# Mutations in a nanobody designed against an AMMECR1 domain-containing protein

The starting nanobody covers a surface where strands, loops and helices meet on an AMMECR1 domain-containing protein from Trichomonascaceae. All structures and effects on binding described here are inferred by computation, and none has been measured.

Target sequence, possibly one domain of the protein: MAVVGISGYAVYAFDVLVAHLEGRAPVTLAQCLAAVPGSPPLTGKSPLFVTWNTIAKDGDASLRGCIGTFQEEELESGVASYSLTAALEDPRFRPIQKRELPHLECGVTILKNFESAANPMDWEIGVHGIKGVFTHRGRRTSATFLPDVAVEQGWDKETTLVYLADKANAHPDSTISLTRYQGEKSAIRYEEYLDILKQIDARE

Starting nanobody: QVQLQESGGGLVQAGGSLRLSCAASGSVLSDNWMTWYRQAPGKQREWVATMSPDGETEYASSVEGRFTLSRDNAKNTVYLQMNSLKPEDTAVYYCNLTQENIAYWGQGTQVTVSS

The two are predicted to dock like this:
Amino acid sequence: MAVVGISGYAVYAFDVLVAHLEGRAPVTLAQCLAAVPGSPPLTGKSPLFVTWNTIAKDGDASLRGCIGTFQEEELESGVASYSLTAALEDPRFRPIQKRELPHLECGVTILKNFESAANPMDWEIGVHGIKGVFTHRGRRTSATFLPDVAVEQGWDKETTLVYLADKANAHPDSTISLTRYQGEKSAIRYEEYLDILKQIDARE
Amino acid sequence: QVQLQESGGGLVQAGGSLRLSCAASGSVLSDNWMTWYRQAPGKQREWVATMSPDGETEYASSVEGRFTLSRDNAKNTVYLQMNSLKPEDTAVYYCNLTQENIAYWGQGTQVTVSS
Repeated sequence: MAVVGISGYAVYAFDVLVAHLEGRAPVTLAQCLAAVPGSPPLTGKSPLFVTWNTIAKDGDASLRGCIGTFQEEELESGVASYSLTAALEDPRFRPIQKRELPHLECGVTILKNFESAANPMDWEIGVHGIKGVFTHRGRRTSATFLPDVAVEQGWDKETTLVYLADKANAHPDSTISLTRYQGEKSAIRYEEYLDILKQIDARE
Repeated sequence: QVQLQESGGGLVQAGGSLRLSCAASGSVLSDNWMTWYRQAPGKQREWVATMSPDGETEYASSVEGRFTLSRDNAKNTVYLQMNSLKPEDTAVYYCNLTQENIAYWGQGTQVTVSS
């Protein structure tokens, strides 16, 4: 599992939402990356997910919205689009309102290194997310788990595959084709985002 | 591949009605969240109405009582019945399907309500 750190991608995603709610243009991704030393450089197109969590007084995080894509997206437009989609257009939740901002954490997960697994066990807990395609009598279903799911749940590989099949509603006799991939996750809370935004504004 | 096709938009006088349709292919409606959004020129896209996989519906306050979601599982289609239309309802209406944290969007259908 990759260590969760701060990068300009999460700062940008946060400012996209804040700017939207305030009726202003967001800062650019380039400005955000320049303000956070060690941010990965722009790599063109990647699949990505944006996650919003609400942070309770006791520090517990709960999901507030999460939407993304396995399609290759330009990073600036993709992060901007999915920042807003996850915040405002996740049907499981009401749109995030301005008053919630102080309690939010924004996470950006960029996916990379997609590989066919040689067999269903050919992946590493804590390193890989998995996508399973289940086939029975010509019918296909699929499901995915992001890289941190098995670790957070405390599952071994066999248990993870059972839940993956359940998530896909796969027939018990299905054959499985597994793809493994990696995610680079960054996250930032509102107060840290504000500090970095001030730094960006001071440089202008 | 999941594809969504909206239809039923058009020009209508204030107080009139329209019925929008969103037909899905590549996914099953009753397993997923189906949502209508709308966007007027120069404005941000706003939520209109949502149907859960269980068929529970929820509406924005601006449309509650006037708009009704329904679905036809045999046709894999969601409908938005829009009654008592107002000029403020003028927008491009978008159908959204959310499956496993992935959002799919239709192309949009124009609704124009004349005063």

Residues are numbered sequentially along each chain, without an antibody numbering scheme. At the start, the binder's Trp33 in CDR1 lies against the target's Pro91 and Arg92, while CDR3 reaches Phe49, Cys66, Gly68, Phe70, Pro91 and Arg92. The framework residues Tyr37, Arg45 and Trp105 gather around the target's Glu89, and Gln44 hydrogen-bonds to its His20. Each round mutates the parent, the best design so far, and is compared with it. Mutated positions always belong to the binder, and their contact partners to the target.

Round 1. Thr50 to Asp changes a CDR2 residue that only grazes Pro91. The variant is less likely to bind, by the model, and cannot be placed reliably on the target. A carboxylate may be poorly accommodated beside a nonpolar proline ring.

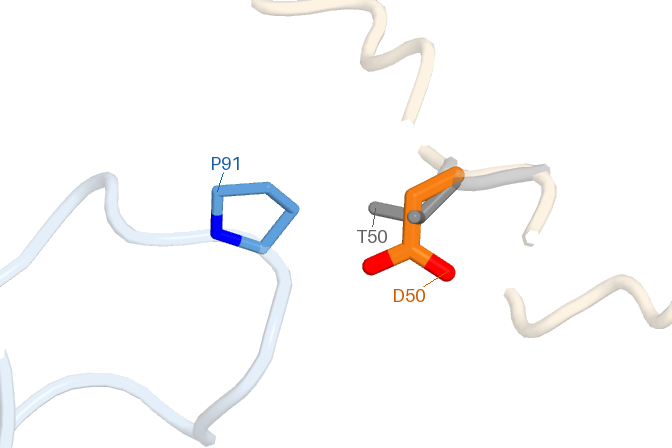
Thr50 to Asp near Pro91, with the variant overlaid on the parent's pose; in the close-ups the old side chain is gray, the new one orange and target residues blue. In every panel, a dashed line is a polar contact in that particular model; the text goes by what most predictions agree on, which may be fewer bonds.

Round 2. Trp33 to Val and Glu100 to Tyr alter the ring that rests on Pro91 and Arg92 and a CDR3 residue in marginal contact with Thr144 and Lys167. Predicted affinity is lower, and no dependable pose emerges. Valine offers much less surface than tryptophan, and tyrosine gives up a negative charge near a lysine, so either could be responsible.

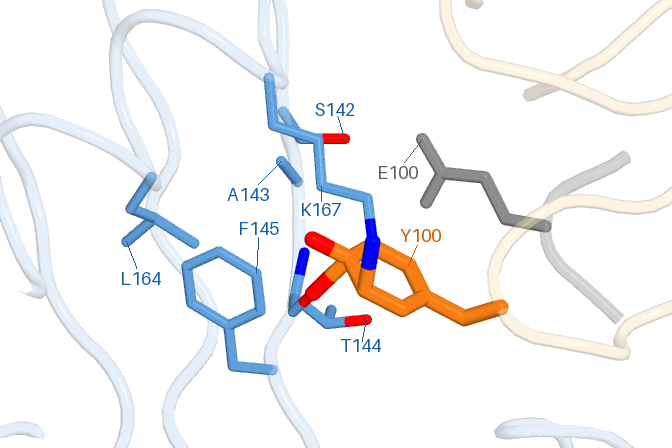
Glu100 to Tyr, with the target's Ala143, Thr144 and Lys167 among its neighbours.

Round 3. Ala103 to Asn enlarges a CDR3 residue that brushes Ile67, Gly68 and Thr85. The mutation is predicted to strengthen binding greatly, and the variant becomes the parent. Asn103 rests against Ile67 and hydrogen-bonds to the backbone of Glu89. The pose also shifts, and the binder's Trp47 meets the target's Arg94. The gain may owe as much to this repositioning as to the amide itself.

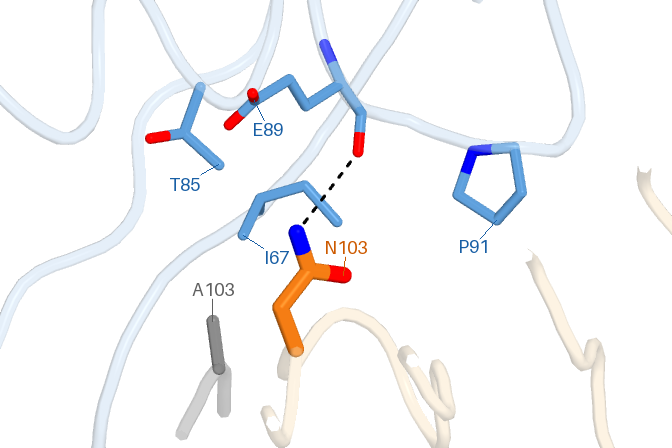
Ala103 to Asn beside the target's Ile67, Thr85, Glu89 and Pro91.

Round 4. Asn101 to Phe and Asn103 to Tyr put aromatic rings into CDR3. In the parent, Asn101 touches Phe49 and Cys66, pairs its backbone with that of Gly68 and hydrogen-bonds to Arg92, while Asn103 contacts Ile67 and Glu89. The pair is predicted to destabilize the complex severely, leaving the pose uncertain. One or both rings probably crowd a loop that runs close to the target's strand.

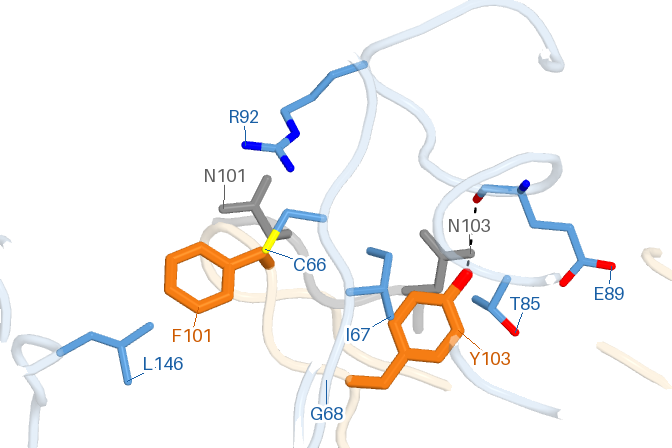
Asn101 to Phe and Asn103 to Tyr, with the target's Cys66, Ile67, Gly68, Glu89 and Arg92.

Round 5. Asn103 to Val replaces the amide that lies on Ile67 and bonds to the Glu89 backbone. Predicted affinity falls. Val103 touches Ile67 and Thr85 but has no side-chain group for hydrogen bonding, and in this parent the added nonpolar contact apparently does not compensate.

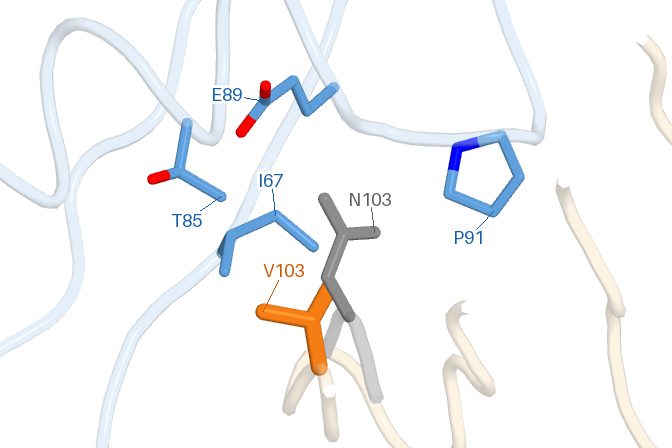
Asn103 to Val among the target's Ile67, Thr85, Glu89 and Pro91.

Round 6. Trp33 to Gln and Ile102 to Ser change the residue covering Pro91 and Arg92 and the CDR3 residue nestled against Phe49 and Phe70. By the model, this variant is much less likely to bind, and its position on the target is unresolved. Both mutations trade hydrophobic surface for a smaller polar group, but this round cannot apportion the loss.

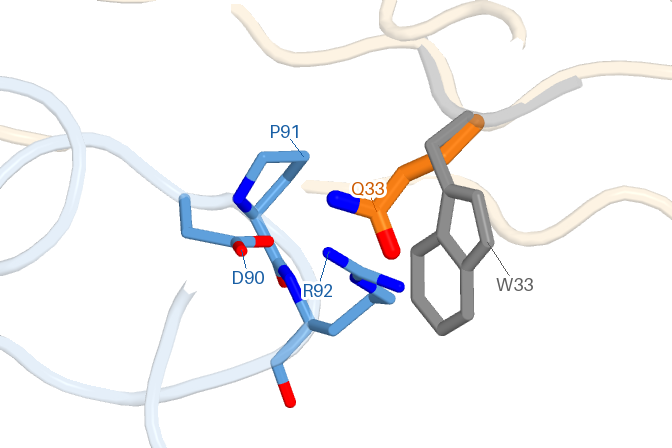
Trp33 to Gln near the target's Asp90, Pro91 and Arg92, with the variant overlaid on the parent's pose.

Round 7. Thr35 to Ile changes a CDR1 residue at the edge of contact with Pro91. Binding is predicted to weaken sharply, with no trustworthy pose. So light a contact does not explain the size of the effect, though the larger side chain may disturb neighbouring binder residues.

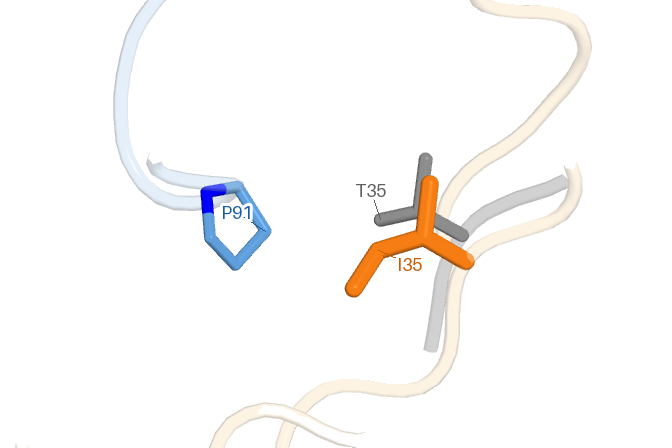
Thr35 to Ile beside the target's Pro91.

Round 8. Trp33 to Gln is now made alone, replacing the indole that lies over Pro91 and Arg92. Predicted affinity is far lower, and the model settles on no clear arrangement. This mutation is therefore enough to produce a large loss like that of round 6. A broad aromatic face suits both a proline ring and an arginine side chain, and glutamine probably cannot substitute for it.

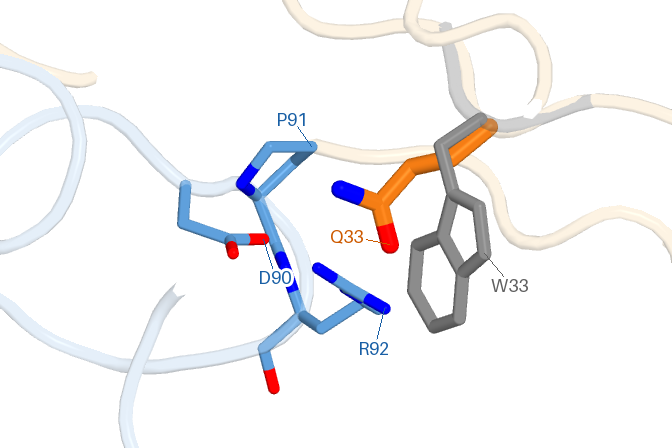
Trp33 to Gln, overlaid on the parent's pose, with the target's Asp90, Pro91 and Arg92.

Round 9. Glu58 to Asp shortens a CDR2 residue that forms a salt bridge with Arg94, and Asn101 to Lys replaces the contact to Phe49, Cys66, Gly68 and Arg92. Together they are predicted to destabilize the complex. Asp58 keeps the salt bridge, and the binder's Ile102 gains contact with Thr69. Lys101 retains the other contacts but loses the hydrogen bond to Arg92 and brings a positive charge near it, a plausible cause that is not tested alone.

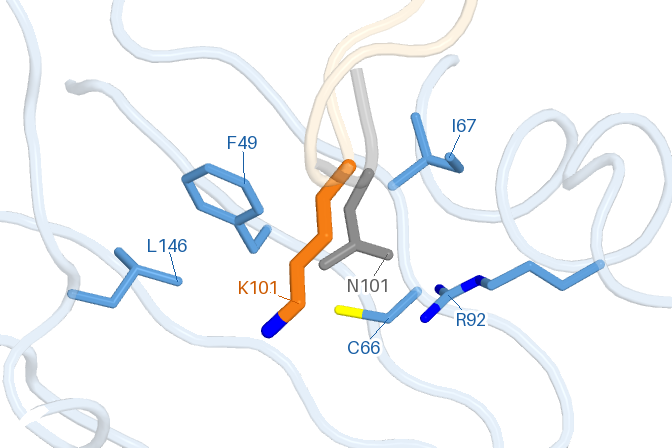
Asn101 to Lys among the target's Phe49, Cys66, Ile67 and Arg92.

Round 10. Thr35 to Asn and Thr50 to Ser alter two residues that skim Pro91. The model makes binding much less likely and yields no reliable pose. The contacts again offer little explanation, although these threonines may help shape the binder surface that receives the proline.

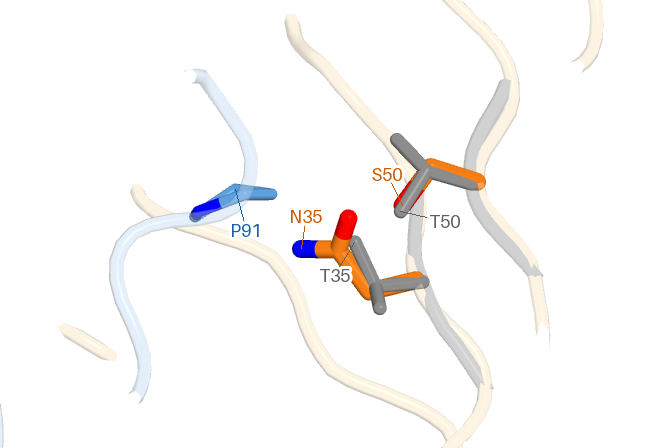
Thr35 to Asn and Thr50 to Ser near the target's Pro91, with the variant overlaid on the parent's pose.

Round 11. Trp33 to Asp puts a short acidic side chain in place of the ring on Pro91 and Arg92. This is predicted to weaken binding. Asp33 finds no lasting partner, and the pose shifts. The binder's Asn103 gains hydrogen bonds to Gly68, Thr69 and Tyr82, but its Tyr37 and Arg45 lose their hold on Glu89. The tryptophan appears to help seat the whole nanobody, a role that a charge complementary to Arg92 does not fill.

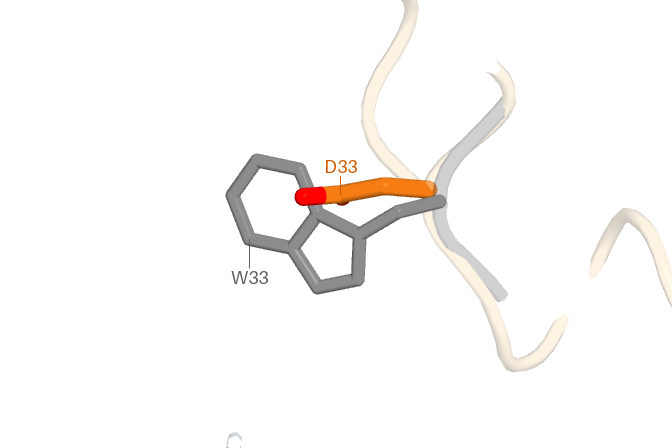
Trp33 to Asp, with the parent overlaid on the variant's pose and no target residue close enough to draw.

Round 12. Thr98 to Tyr and Ile102 to Ser change CDR3 residues that rest on Pro91 and on Phe49 and Phe70, respectively. Predicted affinity drops steeply, and the pose is indeterminate. Tyrosine may be too large beside the proline, or serine too small and polar for the phenylalanines.

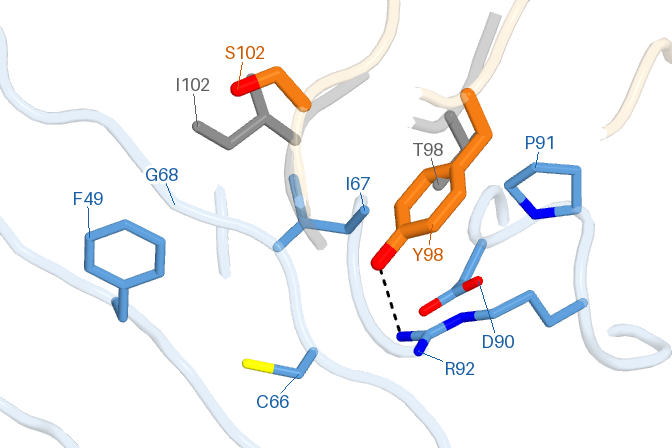
Thr98 to Tyr and Ile102 to Ser, with the target's Phe49, Ile67, Pro91 and Arg92.

Round 13. Leu29 to Thr changes a CDR1 residue with no persistent target contact, and Asn101 to Ser shortens the residue facing Phe49, Cys66, Gly68 and Arg92. The pair is predicted to stabilize the complex, and both mutations are carried forward. Ser101 preserves those contacts and adds a hydrogen bond to the Cys66 backbone. Thr29 settles against Ala143 and Lys167, the binder's Ser30 pairs backbones with Lys167, and its Glu100 rests on Thr144. The closer CDR3 fit, the wider CDR1 footprint or both could account for the gain.

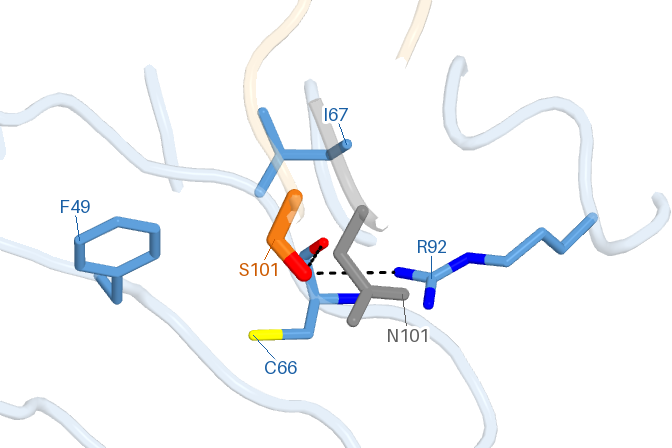
Asn101 to Ser among the target's Phe49, Cys66, Ile67 and Arg92.

Round 14. Thr98 to Ile makes a residue resting on Pro91 larger and more hydrophobic. The variant is less likely to bind, by the model. Ile98 reaches Ile67 as well as Pro91, but Thr29 and Ser30 of the binder let go of Lys167, and Glu100 leaves Ala143. Extra bulk may be unwelcome here, as it may have been with tyrosine.

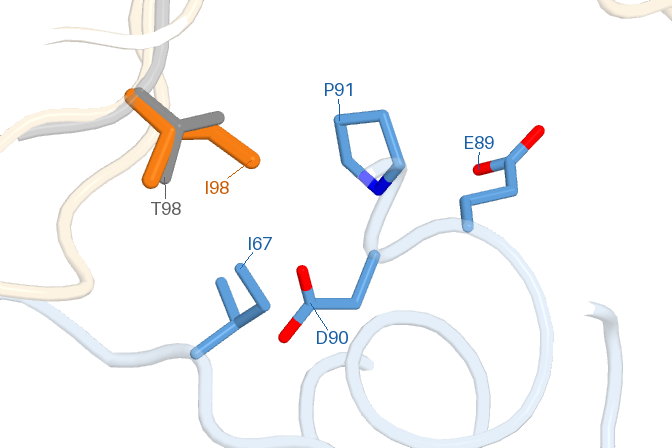
Thr98 to Ile beside the target's Ile67, Glu89, Asp90 and Pro91.

Round 15. Asn103 to Thr changes a residue that, in the current parent, lies against Ile67 without its earlier bond to Glu89. Predicted affinity is essentially unchanged, and the parent is retained. Thr103 keeps the Ile67 contact, suggesting that the amide is now dispensable. The same Lys167 and Ala143 contacts disappear as in round 14, so their loss alone is unlikely to explain that result.

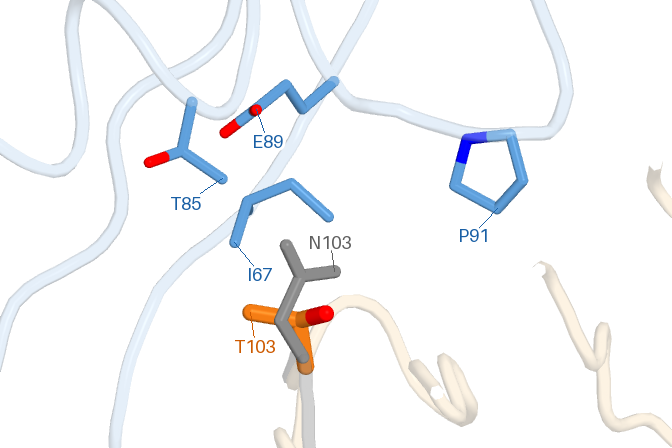
Asn103 to Thr with the target's Ile67, Thr85, Glu89 and Pro91.

Round 16. Ser30 to Asn alters the CDR1 residue whose backbone bonds to Lys167, and Ser101 to Leu replaces the residue engaging Phe49, Cys66, Gly68 and Arg92. The model predicts weaker binding. Asn30 loses its bond and merely grazes Asn169, while the binder's Thr29 and Glu100 part from Lys167 and Thr144, respectively. Leu101 keeps the packing and the Gly68 pairing but loses the hydrogen bonds to Cys66 and Arg92. This fits a preference for a small polar residue at 101, though Asn30 may share responsibility.

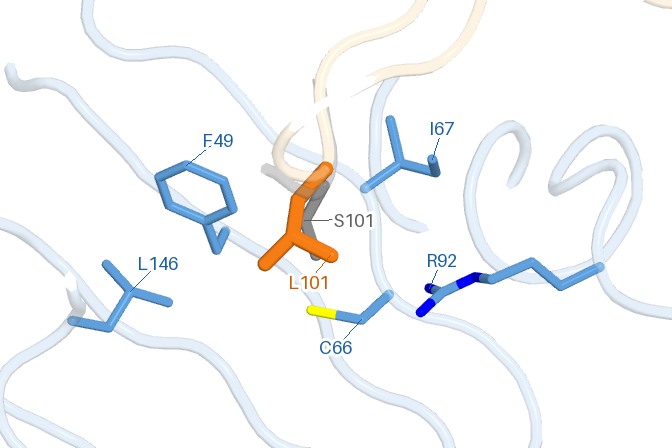
Ser101 to Leu among the target's Phe49, Cys66, Ile67 and Arg92.

Round 17. Asn32 to Ala and Asn103 to Ala trim a CDR1 residue with no stable partner and the CDR3 residue on Ile67. Predicted affinity is higher, and this variant becomes the parent. Ala32 also stays clear of the target, and Ala103 only brushes Ile67 and Gly68, so the contacts do not explain the gain. Ala32 might influence the shape of CDR1, but neither mutation is isolated. The return to alanine suggests that the benefit of Asn103 in round 3 depends on the surrounding sequence.

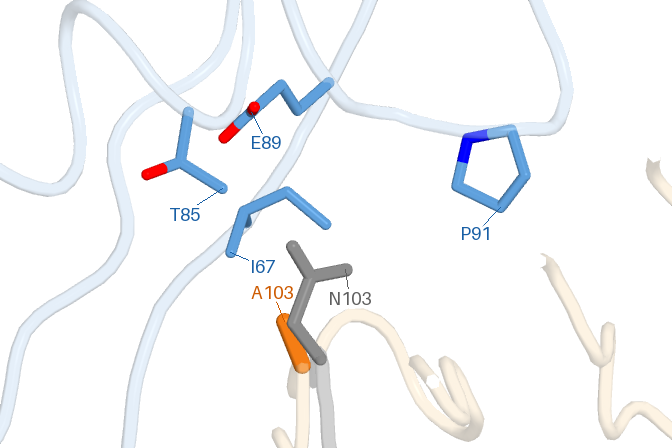
Asn103 to Ala near the target's Ile67, Thr85, Glu89 and Pro91.

Round 18. Ser27 to Tyr and Thr29 to Asp change CDR1 residues that, respectively, hydrogen-bond to the Ser142 backbone and lie against Ala143 and Lys167. The mutations are predicted to destabilize the complex. Tyr27 leans on Lys167, but Asp29 makes no sustained contact. The backbone hydrogen bonds from the binder's Val28 to Asn169 and Ser30 to Lys167 are lost, as is the contact of its Trp47 with Arg94. One or both mutations probably unseat CDR1.

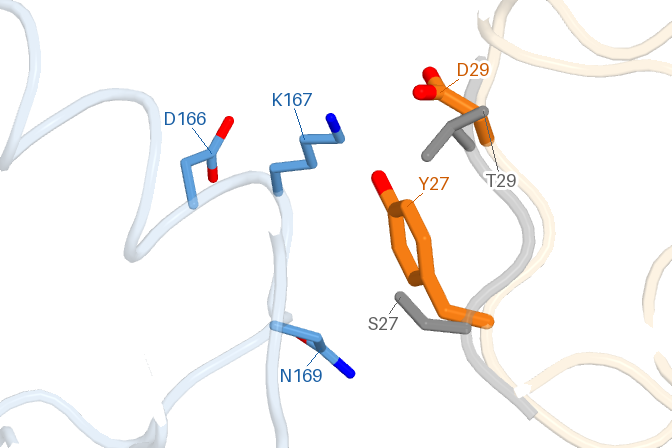
Ser27 to Tyr and Thr29 to Asp near the target's Asp166, Lys167 and Asn169, with the parent overlaid on the variant's pose.

The best design overall comes from round 17. It differs from the start by Leu29 to Thr, Asn32 to Ala and Asn101 to Ser. Its predicted affinity is far higher, and its interface is modelled with confidence.

Final nanobody: QVQLQESGGGLVQAGGSLRLSCAASGSVTSDAWMTWYRQAPGKQREWVATMSPDGETEYASSVEGRFTLSRDNAKNTVYLQMNSLKPEDTAVYYCNLTQESIAYWGQGTQVTVSS

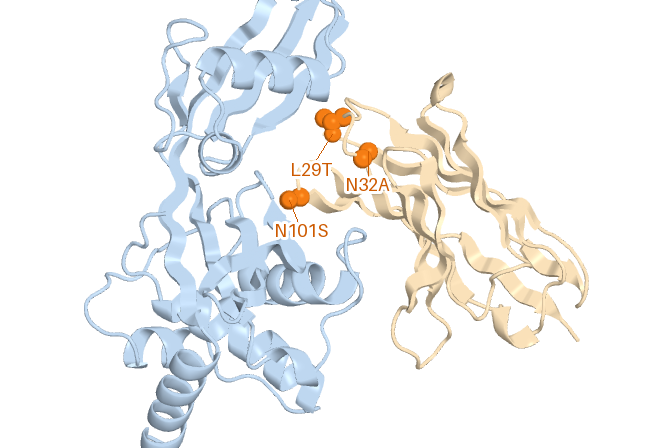
The final complex, with the target pale blue, the binder pale orange and side chains that differ from the start as orange spheres.

Against this target, the predictions most clearly favor a broad aromatic side chain, Trp33, over the target's Pro91 and Arg92, with threonines kept at binder positions 35, 50 and 98. In CDR3 they favor a small polar residue at 101 that can hydrogen-bond to Cys66 and Arg92, and a hydrophobic Ile102 against Phe49 and Phe70, although neither position is mutated alone. Position 103 accommodates Ala, Asn or Thr, depending on context.

The favored design also holds the target's Glu89 with Tyr37, Arg45 and Trp105, and its Arg94 with Trp47 and Glu58. Binder residues 27 to 30 run along Ser142, Ala143, Lys167 and Asn169, largely through hydrogen bonds involving the backbone, while the acidic Asp31 and Glu100 form salt bridges with Lys167. The predictions argue against replacing Trp33 with a smaller residue or adding bulk at 35 or 98. On the weaker evidence of paired mutations, they also disfavor large or positively charged side chains at 101, a polar residue at 102, and combining bulk at 27 with charge at 29.